Side-chain changes in a minibinder against HPr

The target is the phosphocarrier protein HPr from Negativicutes.

Target sequence: MEALVTIINKSGVHARPAAMLAQMGRRYTSKITYTAKGITADGKNIIPIINLGLSCGTQVLITAEGDDEQEAIKALSELVNNRFGEHQ

Starting binder sequence: MSIRKLRRIIRILRRARRYLRGESRRALERFLAIFEEALRAAESGSSPPGVPSPEELEEDLRILINMLEGIARENPSIRPYIEELKRLQ

Co-folded model of the target and the binder:
Amino acid sequence: MEALVTIINKSGVHARPAAMLAQMGRRYTSKITYTAKGITADGKNIIPIINLGLSCGTQVLITAEGDDEQEAIKALSELVNNRFGEHQ
Amino acid sequence: MSIRKLRRIIRILRRARRYLRGESRRALERFLAIFEEALRAAESGSSPPGVPSPEELEEDLRILINMLEGIARENPSIRPYIEELKRLQ
Repeated sequence: MEALVTIINKSGVHARPAAMLAQMGRRYTSKITYTAKGITADGKNIIPIINLGLSCGTQVLITAEGDDEQEAIKALSELVNNRFGEHQ
Repeated sequence: MSIRKLRRIIRILRRARRYLRGESRRALERFLAIFEEALRAAESGSSPPGVPSPEELEEDLRILINMLEGIARENPSIRPYIEELKRLQ
């Protein structure tokens, strides 16, 4: 299952948002990846996520494959669309 | 987060970087860039877009330490630098 989202918080996916994505991804058994700029990152590991360098305005493909893929996609998309809880 | 604390974080990370390779090194370099930009902003009295607030930088430091703890399980050479960072909290 896939979802295309846009990073909308001003600071982008810096340390805290990357940690939130990795931590949320580890709650699901599905295989989770983020793809941007032709690079695919493991969605359960902060290191490849932060290395994507996802700035505000970047489109990111979220992929989840497994028994809980629908729940995973929903949760991860909501984190992005809610600006990771940041005010801007 | 103070200018003095930022300078100390940056110095520690530059030293730790020498012991890292690949993805781990690149991830540390992303944190380093954030703290370096924050220091430049603080020294100039500016607040450019995309620079985390002082509170967000404290959270970034906690996240950095946790990431480095994970790396240290397979690369114990960086342990002393983790302990230096923890003393800043």

All structures and effects on binding described here are computed predictions, not measurements.

Mutant 1. Predicted affinity for the binder carrying E59Q/D60S drops sharply. In the starting design, these helix 3 residues rest against the target, E59 on R16 and D60 on A15. The mutant docks differently, with Q59 only grazing target N45 and S60 grazing target I47. Losing two negative charges near target R16 may undermine the original placement, though neither change can be blamed alone. The starting sequence remains the working design.

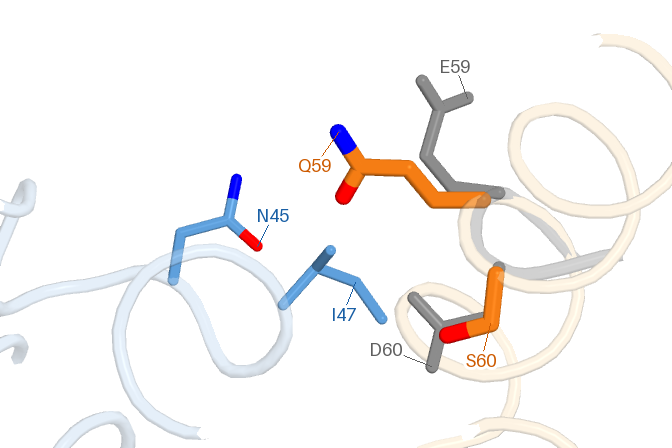
E59Q/D60S near target N45 and I47, with the old binder laid onto the new pose; old side chains are gray, new ones orange and target residues blue. Here and below, any dashes link polar atoms that lie close in one sampled model; the discussion ignores those that don't recur across predictions.

Mutant 2. In the I63R mutant, the modelled interaction with the target is greatly weakened. Binder I63, on helix 3, nestles against target A15, R16 and A19, whereas the mutant cannot be placed reliably. A long, positive side chain probably fits poorly between two alanines and another arginine. I63 stays.

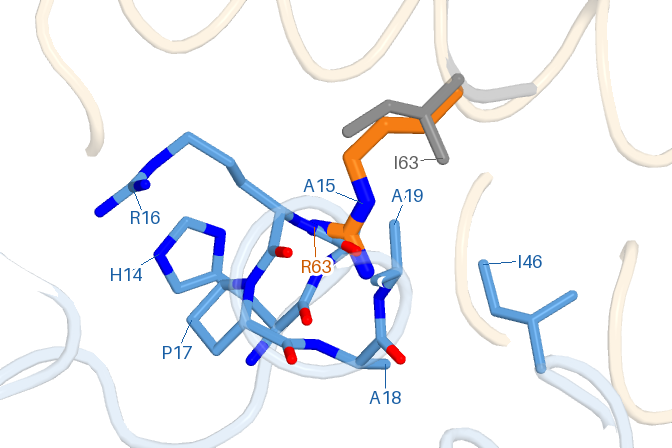
I63R laid onto the earlier design's pose, among target residues including A15, R16 and A19.

Mutant 3. The R30T mutant shows much reduced predicted binding. Binder R30, on helix 2, lies against target I50 and hydrogen-bonds to the backbone of I50 and N51. With threonine, no dependable bound arrangement emerges. The short, branched side chain may be unable to span the same gap, and the change is dropped.

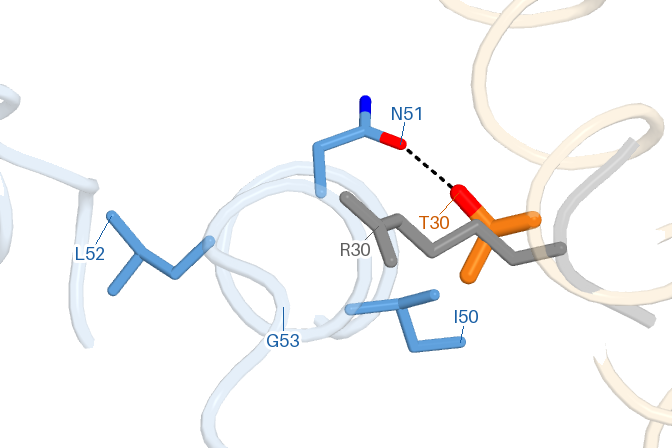
R30T beside target I50, N51, L52 and G53.

Mutant 4. With F31W/G50I in place, computed binding is far weaker than for the working design. On helix 2, W31 covers target A15 and I50 as F31 does. In a binder loop, the new isoleucine skims target K10 and S11, where glycine skims only S11. Binder P52, E56 and D60 gain contacts with target H14, but binder A27 loses its packing on target I47. The added bulk may tilt the binder away from that hydrophobic residue, though either change could be responsible. Neither is kept.

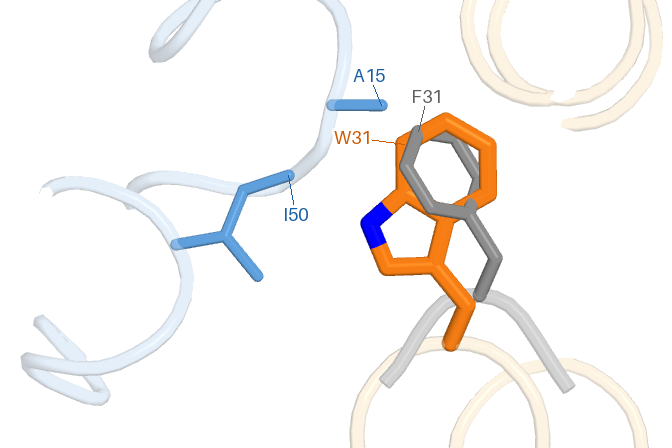
F31W with target A15 and I50.

Mutant 5. M67S is predicted to make the binder far less potent at binding than the working design. M67, on helix 3, lies across target I46 and I47, which serine hardly reaches, and binder I71 also loses its hold on I47. New contacts from binder R30 to target G53 and from binder D60 to target H14 apparently do not compensate for the lost hydrophobic packing. M67 is retained.

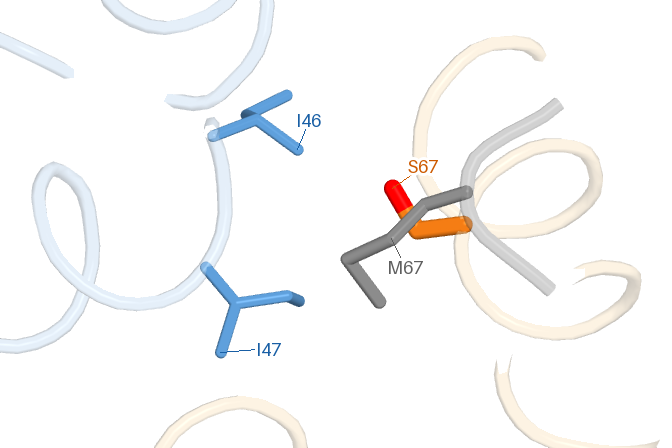
M67S with target I46 and I47.

Mutant 6. Predicted affinity for the I34R/S53N mutant goes up. On helix 2, I34 only brushes target H14, while the longer arginine settles against it. Binder position 53, in a loop, makes no lasting target contact as either serine or asparagine. The added reach toward the histidine is a plausible explanation, but the two changes are not tested apart here. Both enter the working design.

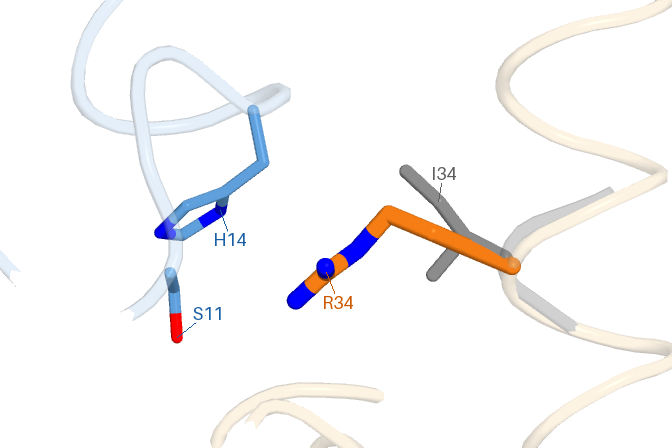
I34R with target S11 and H14.

Mutant 7. In the R30V mutant, the predicted interaction is much weaker. In the working design, R30 lies along target I50 and N51 and hydrogen-bonds to the I50 backbone. Valine keeps only the packing against I50. Together with the threonine result, this suggests that short, beta-branched residues suit the site poorly, perhaps because they have little reach and are less favorable in a helix. Valine is not adopted.

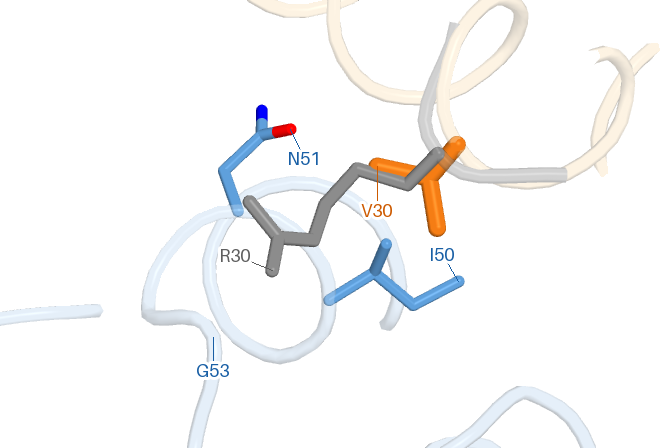
R30V with target I50, N51 and G53.

Mutant 8. The R30K mutant shows improved binding in the prediction. Lysine stays against target I50 but gives up arginine's backbone hydrogen bond and its packing on N51. Elsewhere on helix 2, binder E23 gains contact with target I47. Valine also keeps only I50, so the contacts at position 30 do not explain the gain. A long, unbranched side chain may let the helix settle more favorably. R30K joins I34R/S53N in the working design.

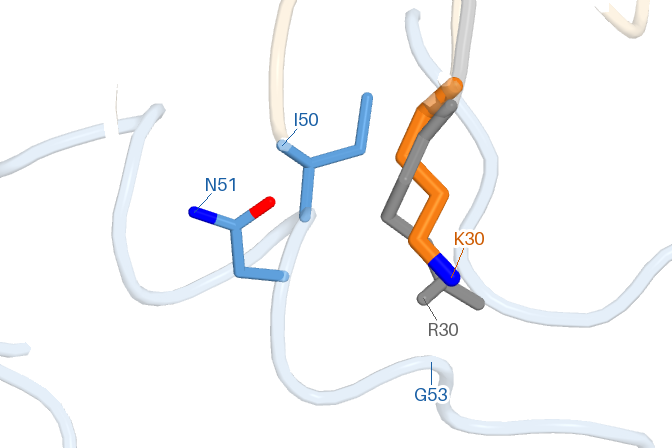
R30K with target I50, N51 and G53.

Mutant 9. With E23K/K30R in place, binding is expected to be far weaker than for the working design. K23 preserves the hydrogen bond from the binder backbone to target N51 but loses glutamate's contact with target I47. The restored R30 touches target I50 and N51 and hydrogen-bonds to the backbone of both, so extra hydrogen bonds do not guarantee a better result. Undoing the favorable R30K probably contributes, leaving the cost of the charge reversal at position 23 uncertain. E23 and K30 stay.

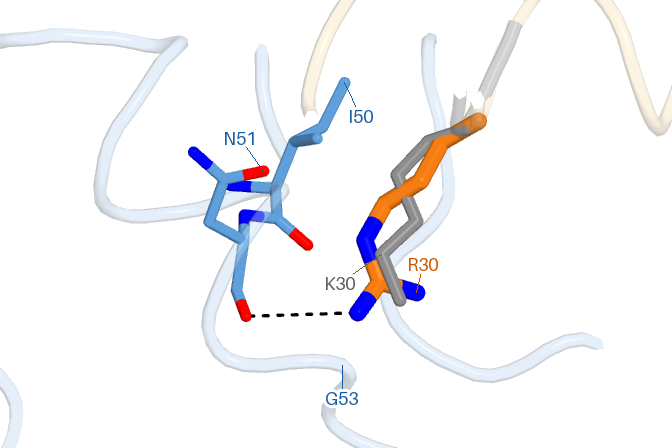
K30R with target I50, N51 and G53.

Mutant 10. A27H/G50S is predicted to leave the binder much less able to bind than the working design. A27, on helix 2, sits against target I47 while its backbone hydrogen-bonds to target N51, and loop residue G50 has only slight contact with target S11. The mutant's position on the target is too uncertain to assign contacts. Histidine may crowd a space that suits alanine, although an effect of the loop change cannot be excluded. Both changes are discarded.

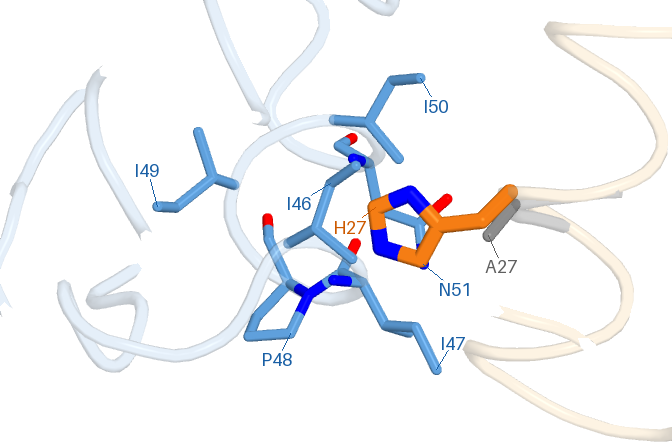
A27H laid onto the earlier design's pose, beside target residues I46 through N51.

Mutant 11. Predicted affinity for the R26F/E59Q mutant goes down. On helix 2, phenylalanine leans on target N51, which R26 scarcely meets. Q59 remains against target R16, as E59 is, so no lost contact accounts for the decline. Removing a negative charge beside that arginine could cost electrostatic attraction, or the aromatic ring could be poorly suited to its polar neighbor. The working design is unchanged.

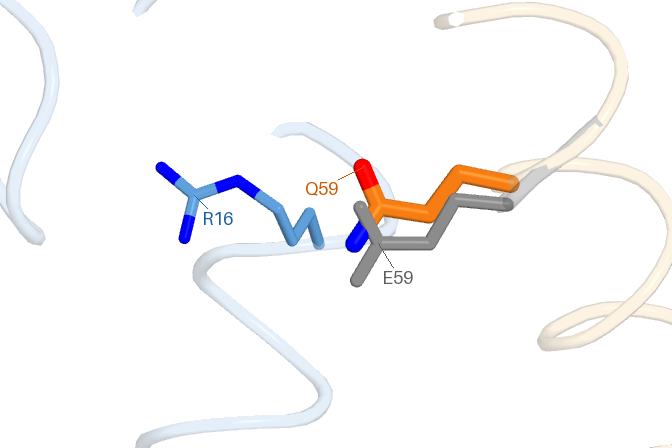
E59Q with target R16.

Mutant 12. In the R26M mutant, the modelled interaction is preserved at about the same strength. Methionine, like phenylalanine, turns a glancing contact with target N51 into packing, yet brings no clear benefit. Binder position 26 thus appears not to need its positive charge, and closer contact with N51 seems to be worth little here. The working design keeps R26.

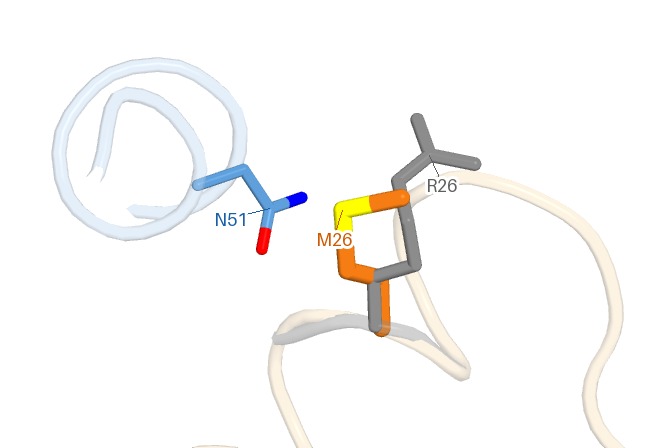
R26M with target N51.

Mutant 13. The M67K mutant shows greatly reduced predicted binding. Where methionine covers target I46 and I47, lysine leaves the binder without a trustworthy placement. The two side chains are similar in length, so the likely problem is a charge pressed against two isoleucines. Taken with M67S, this suggests that the position needs both reach and nonpolar character. M67 stays.

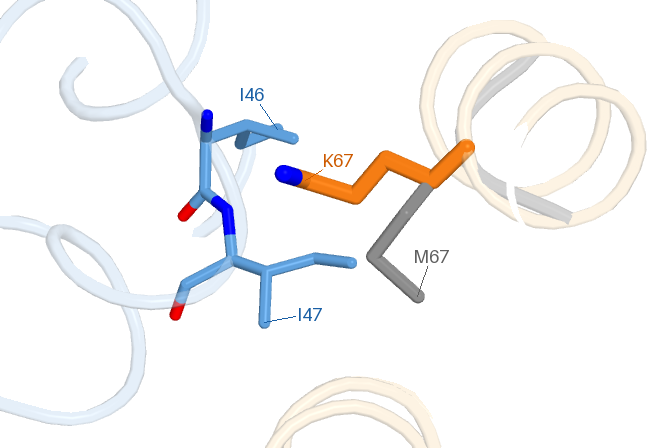
M67K laid onto the earlier design's pose, next to target I46 and I47.

Mutant 14. With I71F in place, computed binding is far weaker than for the working design. This helix 3 position still contacts target I47, and binder E59 gains a salt bridge with target R16. However, binder A27, I63 and M67 lose their packing against target I47, A19 and I46, respectively. The larger, rigid ring seems to prop the surfaces apart, keeping its own contact at the expense of its neighbors. I71 is retained.

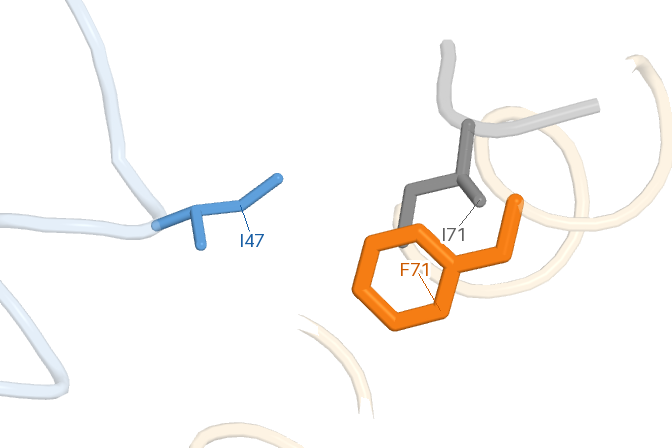
I71F with target I47.

Mutant 15. E23V/R34T is expected to render the binder less potent at binding than the working design. V23 reproduces the contacts of E23, touching target I47 and hydrogen-bonding through its backbone to target N51. In the working design, R34 both rests on target H14 and hydrogen-bonds to it, whereas T34 has no persistent contact with the target. That loss is the more visible explanation, although removing the charge at position 23 may also matter. Neither change is carried forward.

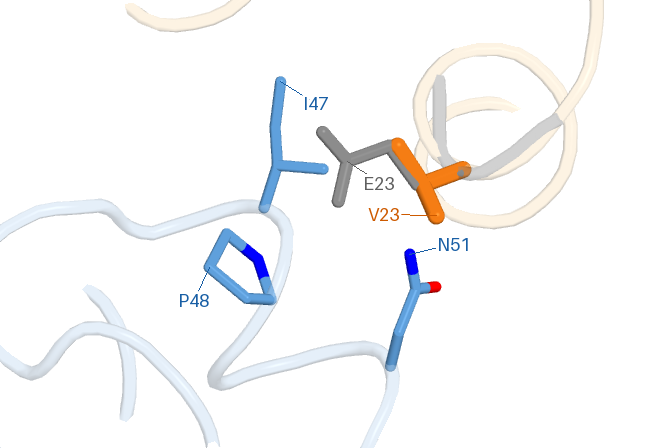
E23V with target I47, P48 and N51.

Mutant 16. Predicted affinity for the R26H/F31Y mutant falls steeply. H26 makes the same marginal contact with target N51 as arginine, and Y31 still sits on target A15 and I50, but binder E23 loses contact with target I47. The contacts of the changed residues do not explain so large a drop. Tyrosine's hydroxyl may be unwelcome in a snug, nonpolar site, which would fit the result for the mutant containing F31W, but neither ring is tested alone. Both changes are dropped.

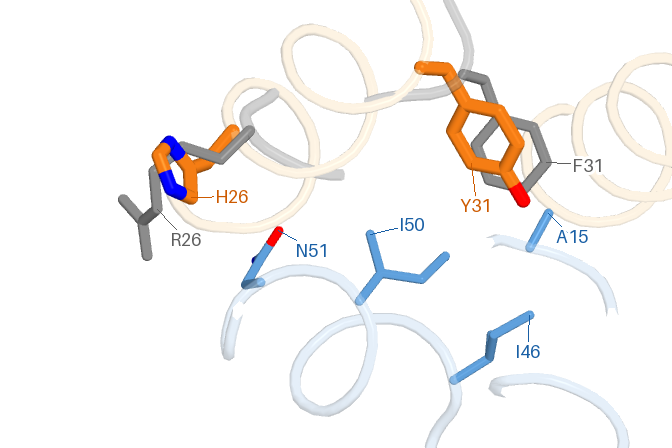
R26H/F31Y with target A15, I46, I50 and N51.

The best design overall carries R30K/I34R/S53N. It is predicted to bind far better than the starting design, and its interface is modelled with confidence.

Final binder sequence: MSIRKLRRIIRILRRARRYLRGESRRALEKFLARFEEALRAAESGSSPPGVPNPEELEEDLRILINMLEGIARENPSIRPYIEELKRLQ

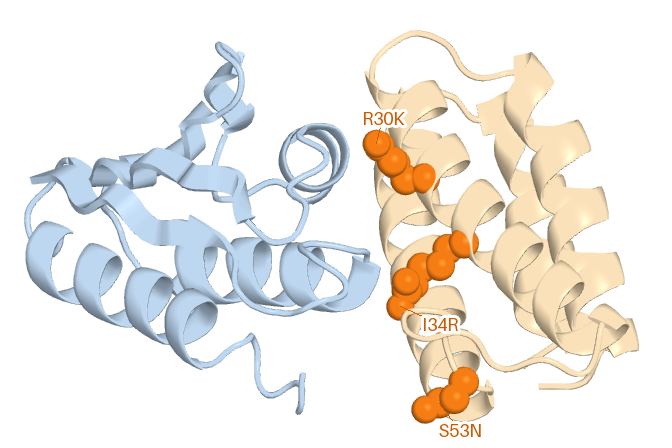
The whole final complex, with the target pale blue, the binder pale orange and the side chains of R30K/I34R/S53N as orange spheres.

The predictions favor a binder whose helices 2 and 3 fit closely over the nonpolar surface formed by target A15, A19, I46, I47 and I50. On helix 2, that means a small residue at binder position 27 against target I47 and phenylalanine at 31 against A15 and I50, although the evidence for both comes from paired changes. On helix 3, it means aliphatic or flexible hydrophobic side chains: I63 against target A15, R16 and A19, M67 across I46 and I47, and I71 on I47.

Around this core, the predictions favor long, charged side chains. At binder position 30, beside target I50, lysine does better than arginine, and arginine far better than threonine or valine. Arginine at 34 reaches target H14. Glutamates at 23, by target I47 and N51, and at 59, by target R16, appear worth keeping, though positions 23, 34 and 59 are never changed alone. Binder position 26 tolerates methionine without gaining from it.

The changes to avoid, on these predictions, are positive charges at binder positions 63 and 67, a small polar residue at 67, short branched residues at 30, and extra bulk at 71 and probably at 27 and 31. New hydrogen bonds or salt bridges do not appear to make up for disturbed packing on target I46 and I47.